# Editing a minibinder against a DUF1579 protein

The target is a bacterial DUF1579 domain-containing protein.

Target sequence: MHTEQTAQDGRHAFDFLTGTWQVHNRRLRERLKGSQAWEEFESLSVAQTILGGLGNFDALTLHRESGVTYGSTLRLFNPETQQWSLYWSDSATGSLYAPMVGSFVDGVGYFYACELFERKTIISRFLWSGISATTWRWEQAFSTDGGATWETNWIMEGVKISE

Starting binder sequence: MARPQSPEEFEEFLRVIFEVLQRKKGDDSPEVAALGNELIAELAARMSAEQSDGGFLSIEAEARRQGKTQEEYLDELYEELRERLEARR

Predicted complex (target, then binder):
């Protein structure tokens, strides 16, 4: 069976990310508190495809008020489930976090995990949007009520600076 | 053939997952969060496997196809995943 669906499955959804990006960050200082206080900072992202296109990996240098920190995301696509798994790690722990699972629909990426935040079980969401050859937007939000309401607590806006 | 789920469809599953977690365990803990992640991943995989004709299937519809209530389906899945997590320790 040969269909357009095979050529258009989700494995290429993160191909736009390959390259080097200047990223503007807004991160909420206190999450799930109704806070309006945001930290703004810049980060540098370098991303590339791996595994013959079935995955990608980035290295992120974050210039926080507290000093420079580092993060990375390993992103893997499962062709059987048509889902991406996104594994975050950072320079504070040196270990992988539980993956965010999801996919892209109509150019917008939605990814979810369940995690413990300040002794409360929450659902976290990543949203990828505004994707073009030279820009993208990413957001993180938390929900304490099973996804009925969401508080956005981190926003990244990338502008490409090289391939 | 699996297709990507819409945000509305997947967030509907999140509410159901959250209800199962609340019913089975009242305390918040790293173990409950880990089990929530196993449910998210397993349900996403099962929904993809059930979409061989390109349609989306709700958890309620899948449970009914198996002759179960939605609660029975999710309780069995919860226990299966809980046992898997315990075996990995």
């Amino acid at each position: 069976m040969h269909t357009e669906q095979t050529a258009q499955d989700g494995r290429h959804a993160f191909d736009f990310l390959t390259g080097t990006w200047q990223v503007h960050n807004r991160r909420l200082r206190e999450r799930l508190k109704g806070s309006q206080a945001w930290e703004e900072f810049e980060s540098l992202s370098v991303a590339q495809t791996i595994l013959g296109g079935l995955g990608n990996f980035d290295a992120l240098t974050l210039h926080r008020e507290s000093g420079v920190t580092y993060g990375s995301t390993l992103r893997l696509f499962n062709p059987e489930t048509q889902q991406w798994s996104l594994y975050w790690s950072d320079s504070a722990t040196g270990s992988l976090y539980a993956p965010m699972v999801g996919s892209f629909v109509d150019g917008v990426g939605y990814f979810y995990a369940c995690e413990l935040f300040e002794r409360k079980t929450i659902i976290s969401r990543f949203l990828w949007s505004g994707i073009s050859a030279t820009t993208w937007r990413w957001e993180q939000a938390f929900s304490t009520d099973g996804g009925a309401t969401w508080e956005t607590n981190w926003i990244m806006e990338g502008v490409k600076i090289s391939e | 053939m699996a297709r990507p789920q819409s945000p509305e469809e997947f967030e509907e599953f999140l509410r159901v997952i959250f209800e199962v977690l609340q019913r089975k365990k009242g305390d918040d803990s790293p173990e409950v969060a880990a089990l929530g992640n196993e449910l998210i991943a397993e349900l996403a995989a099962r929904m993809s496997a059930e979409q061989s004709d390109g349609g989306f299937l709700s958890i309620e519809a899948e449970a009914r196809r198996q002759g179960k209530t939605q609660e029975e389906y999710l309780d069995e899945l919860y226990e299966e995943l809980r046992e898997r997590l315990e075996a990995r320790r």

All structures and binding outcomes here are computed predictions, and none has been measured.

## Step 1: Gly36 to Tyr

Problem: Does changing the binder's Gly36 to Tyr make its association with the target less stable?

Solution: Yes, association is predicted to become less stable. Gly36, in helix 2, only grazes the target's Cys114. Tyrosine rests against target Cys114 and Thr121, but the binder's Leu14 and Ala33 lose their respective contacts with target Ile123 and Cys114. The ring may be too bulky for this space. The starting design remains the incumbent.

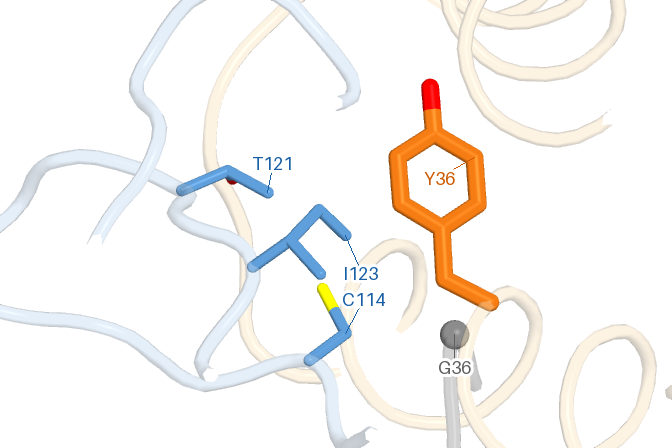
Gly36 to Tyr, with the old residue in gray, the new side chain in orange, and target Cys114, Thr121 and Ile123 in blue. In every panel, a dashed line is a polar contact in that particular model; the text goes by what most predictions agree on, which may be fewer bonds.

## Step 2: Glu11 to Phe

Problem: Suppose the budget covers only variants that improve binding. Does Glu11 to Phe qualify?

Solution: It doesn't; predicted binding drops sharply. From helix 1, Glu11 hydrogen-bonds to the target's Tyr112, lies against Tyr112 and Trp150, and forms a salt bridge with Arg125. With phenylalanine, the binder cannot be placed reliably on the target. Losing the carboxylate is a likely cause, since phenylalanine can supply neither polar interaction. Glu11 stays.

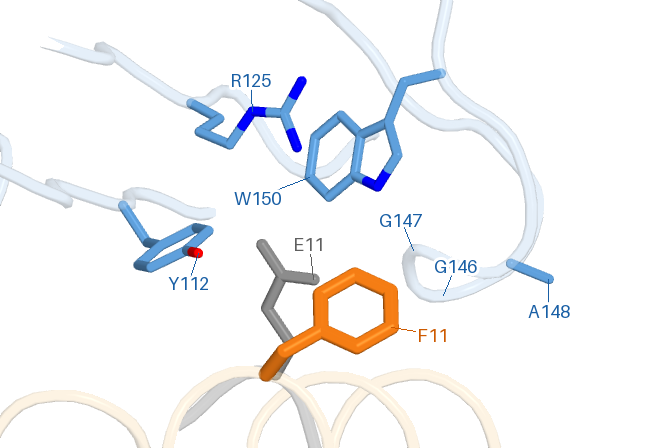
Glu11 to Phe, near target Tyr112, Arg125 and Trp150.

## Step 3: Phe13 to Ala

Problem: Relative to the incumbent, would Phe13 to Ala be expected to raise or lower binding?

Solution: Raise it, according to the prediction. Neither side chain at this helix 1 position keeps steady contact with the target, and neighboring Leu14 actually loses contact with target Ile123. The contacts do not explain the gain. Ala13 joins the incumbent.

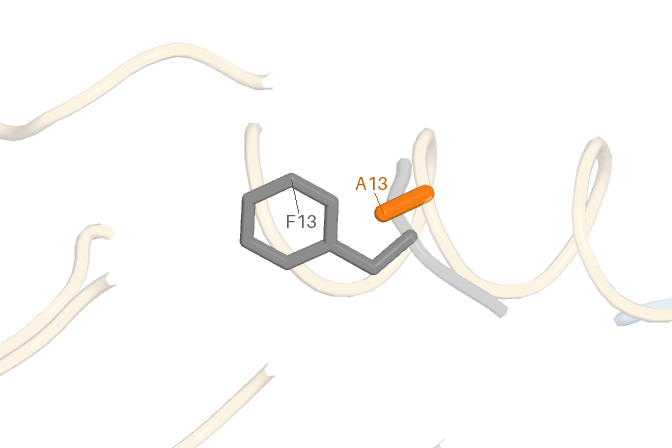
Phe13 to Ala, with no target residue close enough to draw.

## Step 4: Ser48 to Glu

Problem: Is the complex less stable after changing Ser48 to Glu?

Solution: Yes, the modelled complex is much less stable. Ser48, in helix 2, hydrogen-bonds to the backbone of target Thr81. Glutamate gives up that bond and leans on target Gln82 instead. A short hydroxyl probably suits this close approach to the backbone better than a long, charged side chain. Ser48 is retained.

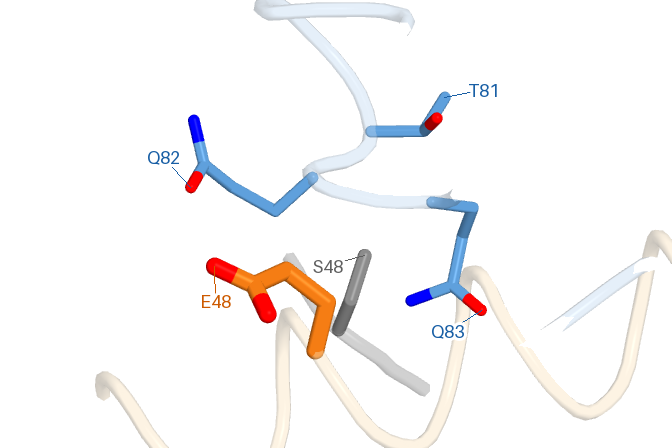
Ser48 to Glu, beside target Thr81, Gln82 and Gln83.

## Step 5: Asp27 to Ala

Problem: If only improved binders earn a place in the budget, does Asp27 to Ala earn one?

Solution: It does; computed binding goes up. This loop position has no lasting target contact before or after. Elsewhere, binder Ala33 trades target Cys114 for Leu116, binder Asn37 gains target Ala113, and binder Asp28 stops packing against target Thr121. Removing a charge may let the loop settle differently, though no direct contact accounts for the result. Ala27 is carried forward.

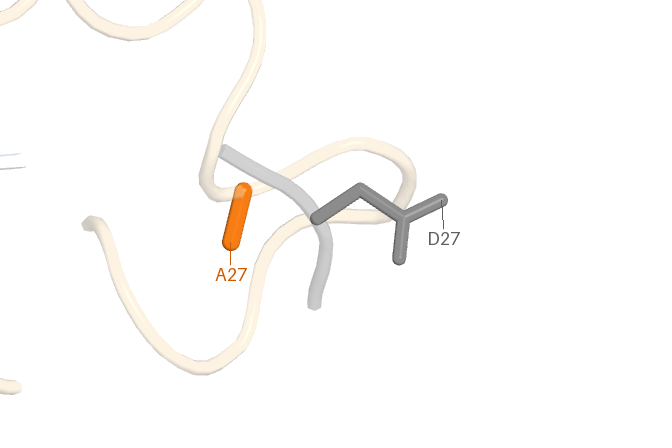
Asp27 to Ala, with no target residue near enough to show.

## Step 6: Ala27 to Asp and Ile40 to Gln

Problem: Would Ala27 to Asp together with Ile40 to Gln raise or lower binding against the incumbent?

Solution: The pair is expected to lower it greatly. In the incumbent, loop residue Ala27 has no steady partner, while Ile40 in helix 2 sits against target Ala113 and Cys114. The variant yields no trustworthy bound arrangement. One edit reverses the previous gain, and the other puts a polar amide at a nonpolar contact, so both may contribute. Neither is kept.

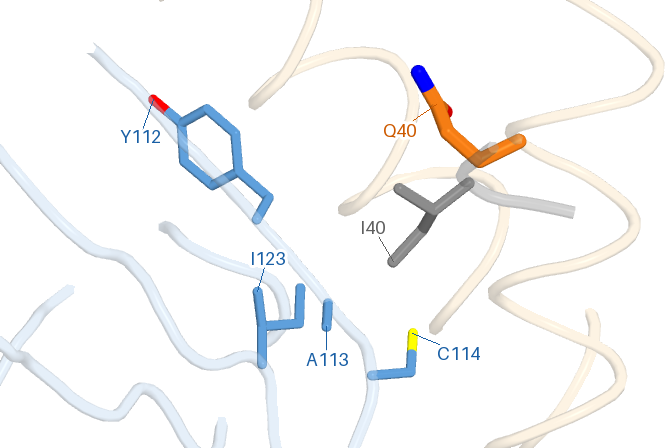
Ile40 to Gln, among target Tyr112, Ala113, Cys114 and Ile123.

## Step 7: Ser29 to Asp and Ala45 to Val

Problem: Do Ser29 to Asp and Ala45 to Val, made together, destabilize the association?

Solution: Yes, predicted stability falls steeply. Loop position 29 brushes target Leu116 either way, and position 45 in helix 2 still meets target Thr81. However, binder Asp28 loses its packing against target Lys120 and its hydrogen bonds to Thr121. A new negative charge next door could disturb Asp28, or the larger valine could shift the helix; the two effects cannot be separated here. The incumbent stands.

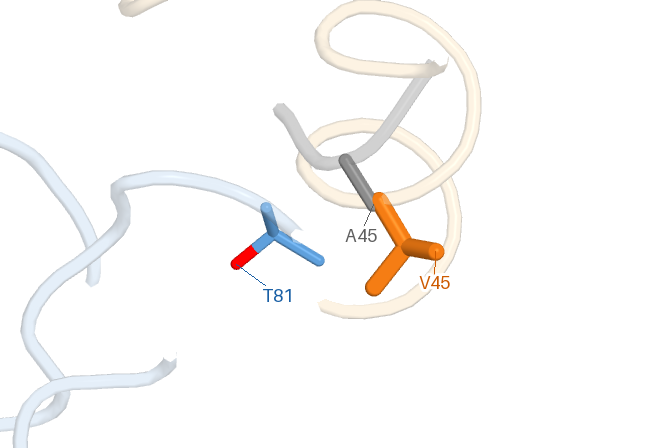
Ala45 to Val, next to target Thr81.

## Step 8: Phe18 to Gln

Problem: With funds only for stronger binders, is Phe18 to Gln worth making?

Solution: It isn't; modelled binding goes down. Phe18, in helix 1, spreads its ring across target Thr121 and the loop residues Thr144, Asp145 and Gly146. Glutamine gains a hydrogen bond to the Thr121 backbone but packs only against Gly146. Apparently that bond does not repay the loss of a broad aromatic surface. Phe18 stays.

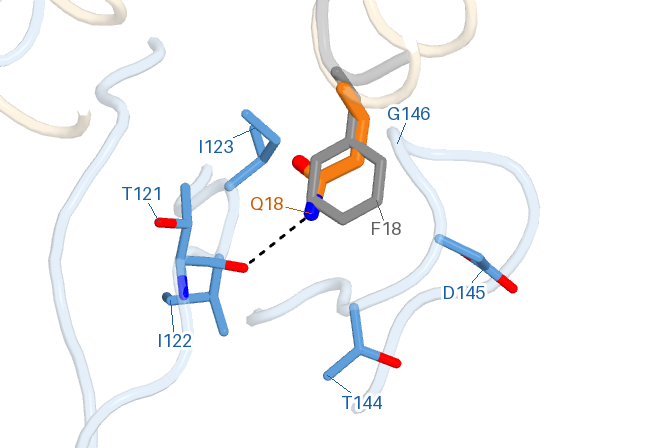
Phe18 to Gln, near target Thr121, Ile123, Thr144, Asp145 and Gly146.

## Step 9: Glu50 to Asp

Problem: Compared with the incumbent, should Glu50 to Asp raise or lower binding?

Solution: Neither; predicted binding is about the same. Glu50 reaches from a binder loop to target Gln82, and the shorter aspartate keeps the charge but loses the contact. That contact seems to contribute little. The edit is not adopted.

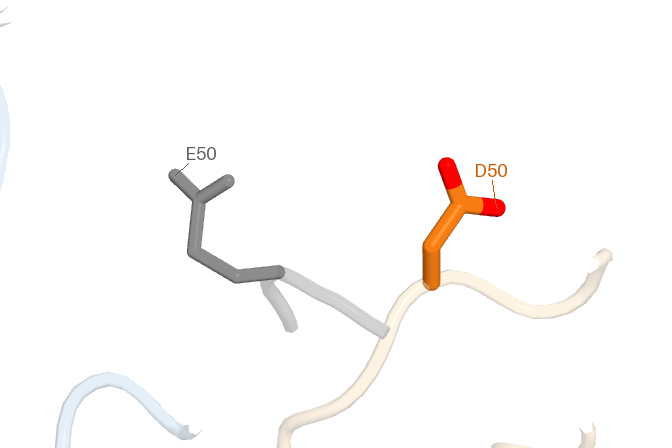
Glu50 to Asp, with the old binder overlaid on the new pose and no target residue close enough to draw.

## Step 10: Leu14 to Ile and Ala33 to Val

Problem: Does combining Leu14 to Ile with Ala33 to Val make the association less stable?

Solution: No, the computed association becomes more stable. In helix 1, Ile14 keeps leucine's contact with target Tyr112 and adds Ile123. In helix 2, Val33 keeps alanine's contacts with target Glu115 and Leu116 and adds Cys114 and Thr121. Binder Arg15 and Ile40 let go of target Ala148 and Cys114, respectively. The compact, branched side chains plausibly fit the target's strands more closely, although neither edit can be credited alone. Both enter the incumbent.

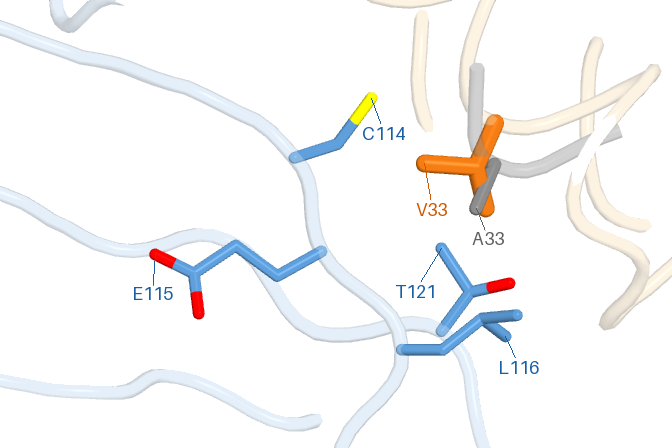
Ala33 to Val, with target Cys114, Glu115, Leu116 and Thr121.

## Step 11: Pro4 to Leu

Problem: The budget still requires improved binding. Does Pro4 to Leu qualify?

Solution: It doesn't; expected binding is essentially flat. Pro4, in the binder's N-terminal loop, rests on target Val105, which leucine only skims. Binder Ala2 also loses target Gln82. These contacts appear to matter little. The incumbent keeps Pro4.

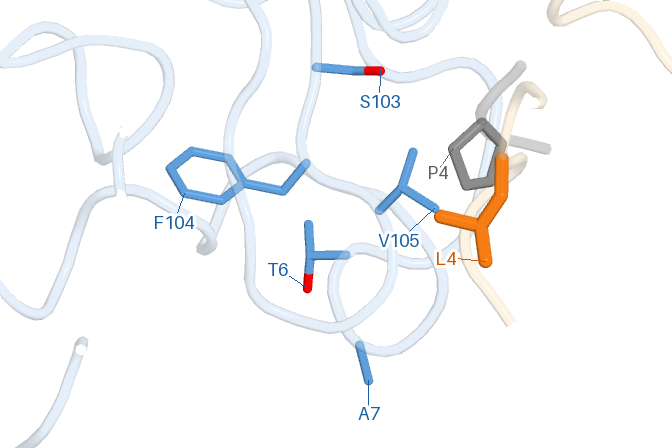
Pro4 to Leu, near target Ser103, Phe104 and Val105.

## Step 12: Glu86 to Arg

Problem: Would Glu86 to Arg move binding above or below that of the incumbent?

Solution: Neither; it is predicted to leave binding roughly unchanged. This helix 4 position makes no persistent target contact with either side chain, which is probably why reversing its charge has so little effect. Glu86 remains.

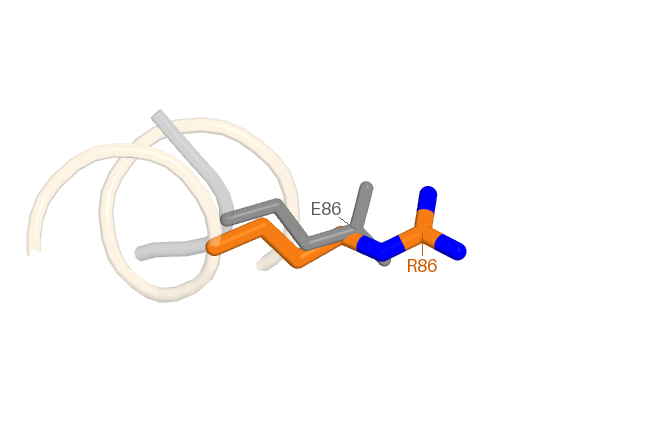
Glu86 to Arg, with no target residue within drawing range.

## Step 13: Pro4 to Ser

Problem: Does Pro4 to Ser leave the complex less stable?

Solution: No, modelled stability is about the same. Serine loses the loop's contact with target Val105, and binder Ala2 again parts from target Gln82. Rigid proline, nonpolar leucine and small, polar serine all fare alike, suggesting a tolerant position. The incumbent is unchanged.

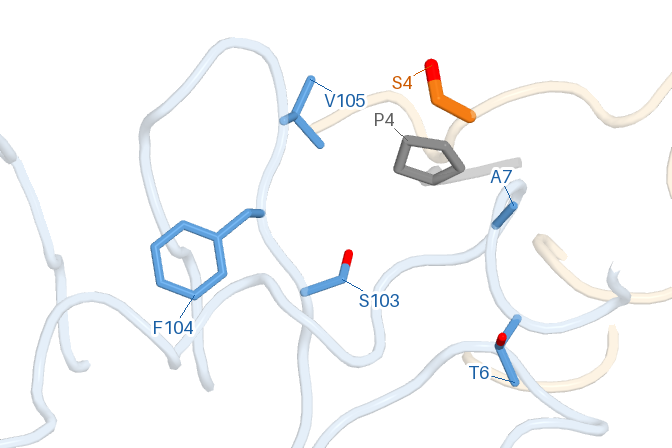
Pro4 to Ser, near target Ser103, Phe104 and Val105.

## Step 14: Ile14 to Phe

Problem: If we pay only for gains in binding, do we pay for Ile14 to Phe?

Solution: We don't; predicted binding falls a long way. Ile14 contacts target Tyr112 and Ile123, whereas phenylalanine keeps Ile123 but leaves Tyr112 for Gly146. Nearby in helix 1, Glu11 gains contacts with target Trp150, while Phe18 loses target Asp145. The ring probably fits poorly in a space that accommodates leucine or isoleucine, and the new contacts do not compensate. Ile14 stays.

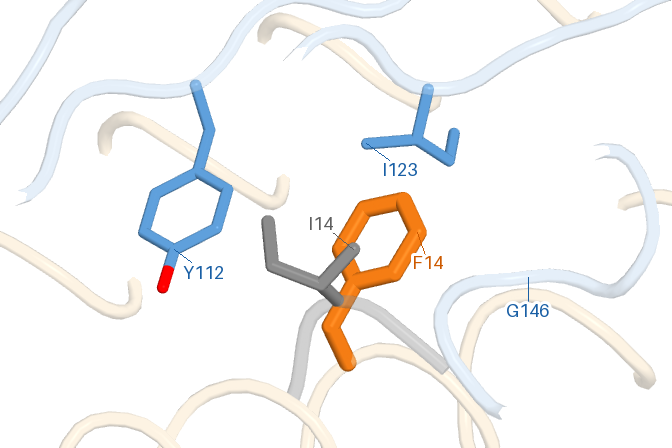
Ile14 to Phe, with target Tyr112, Ile123 and Gly146.

## Step 15: Ile40 to Glu

Problem: Relative to the incumbent, would Ile40 to Glu raise or lower binding?

Solution: Lower it, by a large predicted margin. Ile40 presses against target Ala113, while glutamate makes only glancing contact with Val101, Tyr112 and Ala113. Farther along helix 2, Ala44 and Ala45 lose target Gln83 and Thr81, respectively. A carboxylate is costly to remove from water, and this largely nonpolar patch likely offers little in return. The edit is dropped.

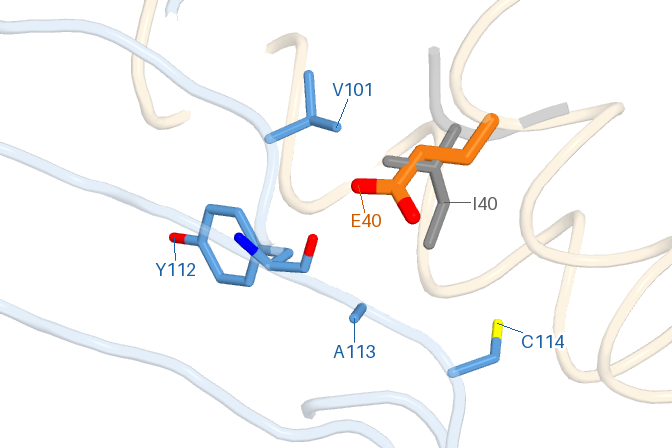
Ile40 to Glu, facing target Val101, Tyr112, Ala113 and Cys114.

## Step 16: Ile40 to Ala

Problem: Does Ile40 to Ala make the association less stable?

Solution: Yes, it is computed to be far less stable. Alanine loses isoleucine's contact with target Ala113 and finds no steady replacement. The binder shifts on the target, and its Glu11 loses the salt bridge to target Arg125. Since alanine adds no charge, position 40 seems to need bulk as well as nonpolar character. Ile40 is retained.

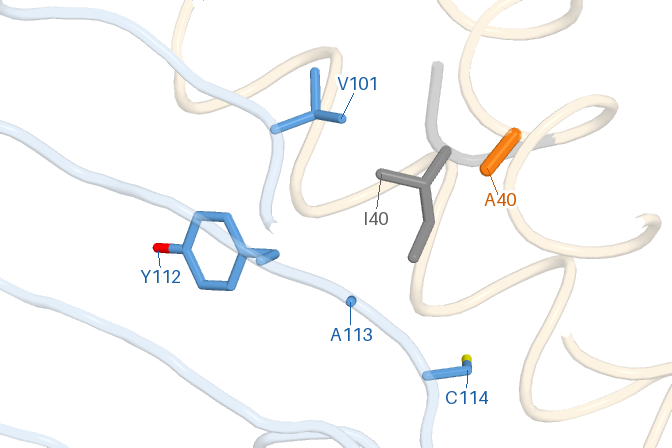
Ile40 to Ala, facing target Val101, Tyr112, Ala113 and Cys114.

## The final design and what the target wants

The best design overall carries Phe13 to Ala, Leu14 to Ile, Asp27 to Ala and Ala33 to Val. It is predicted to bind far better than the starting design, and its interface is modelled with confidence.

Final binder sequence: MARPQSPEEFEEAIRVIFEVLQRKKGADSPEVVALGNELIAELAARMSAEQSDGGFLSIEAEARRQGKTQEEYLDELYEELRERLEARR

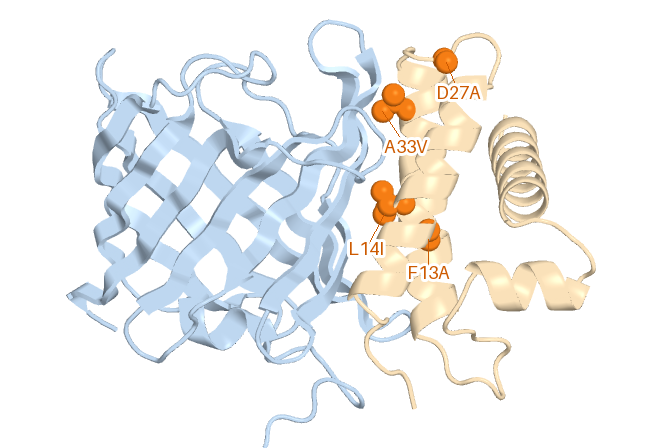
The final complex, with the target in pale blue, the binder in pale orange, and side chains that differ from the start as orange spheres.

The predictions favor nonpolar side chains sized to fit the target's strands. On the binder, that means isoleucine at 40 against target Ala113, an aromatic ring at 18 between target Thr121 and the Gly146 loop, and the pairing of Ile14 and Val33 over target Tyr112, Ile123 and Cys114 through Leu116.

They also favor keeping specific polar contacts: binder Glu11 with target Tyr112 and Arg125, binder Ser48 with the backbone of target Thr81, and probably binder Asp28 with target Lys120 and Thr121. Alanine is preferred at binder positions 13 and 27 despite having no steady target contact, while positions 4, 50 and 86 tolerate the edits tried.

The predictions argue against large rings at binder positions 14 and 36, a small or charged residue at 40, glutamine at 18, and replacements that remove the hydrogen bonds made by Glu11 or Ser48.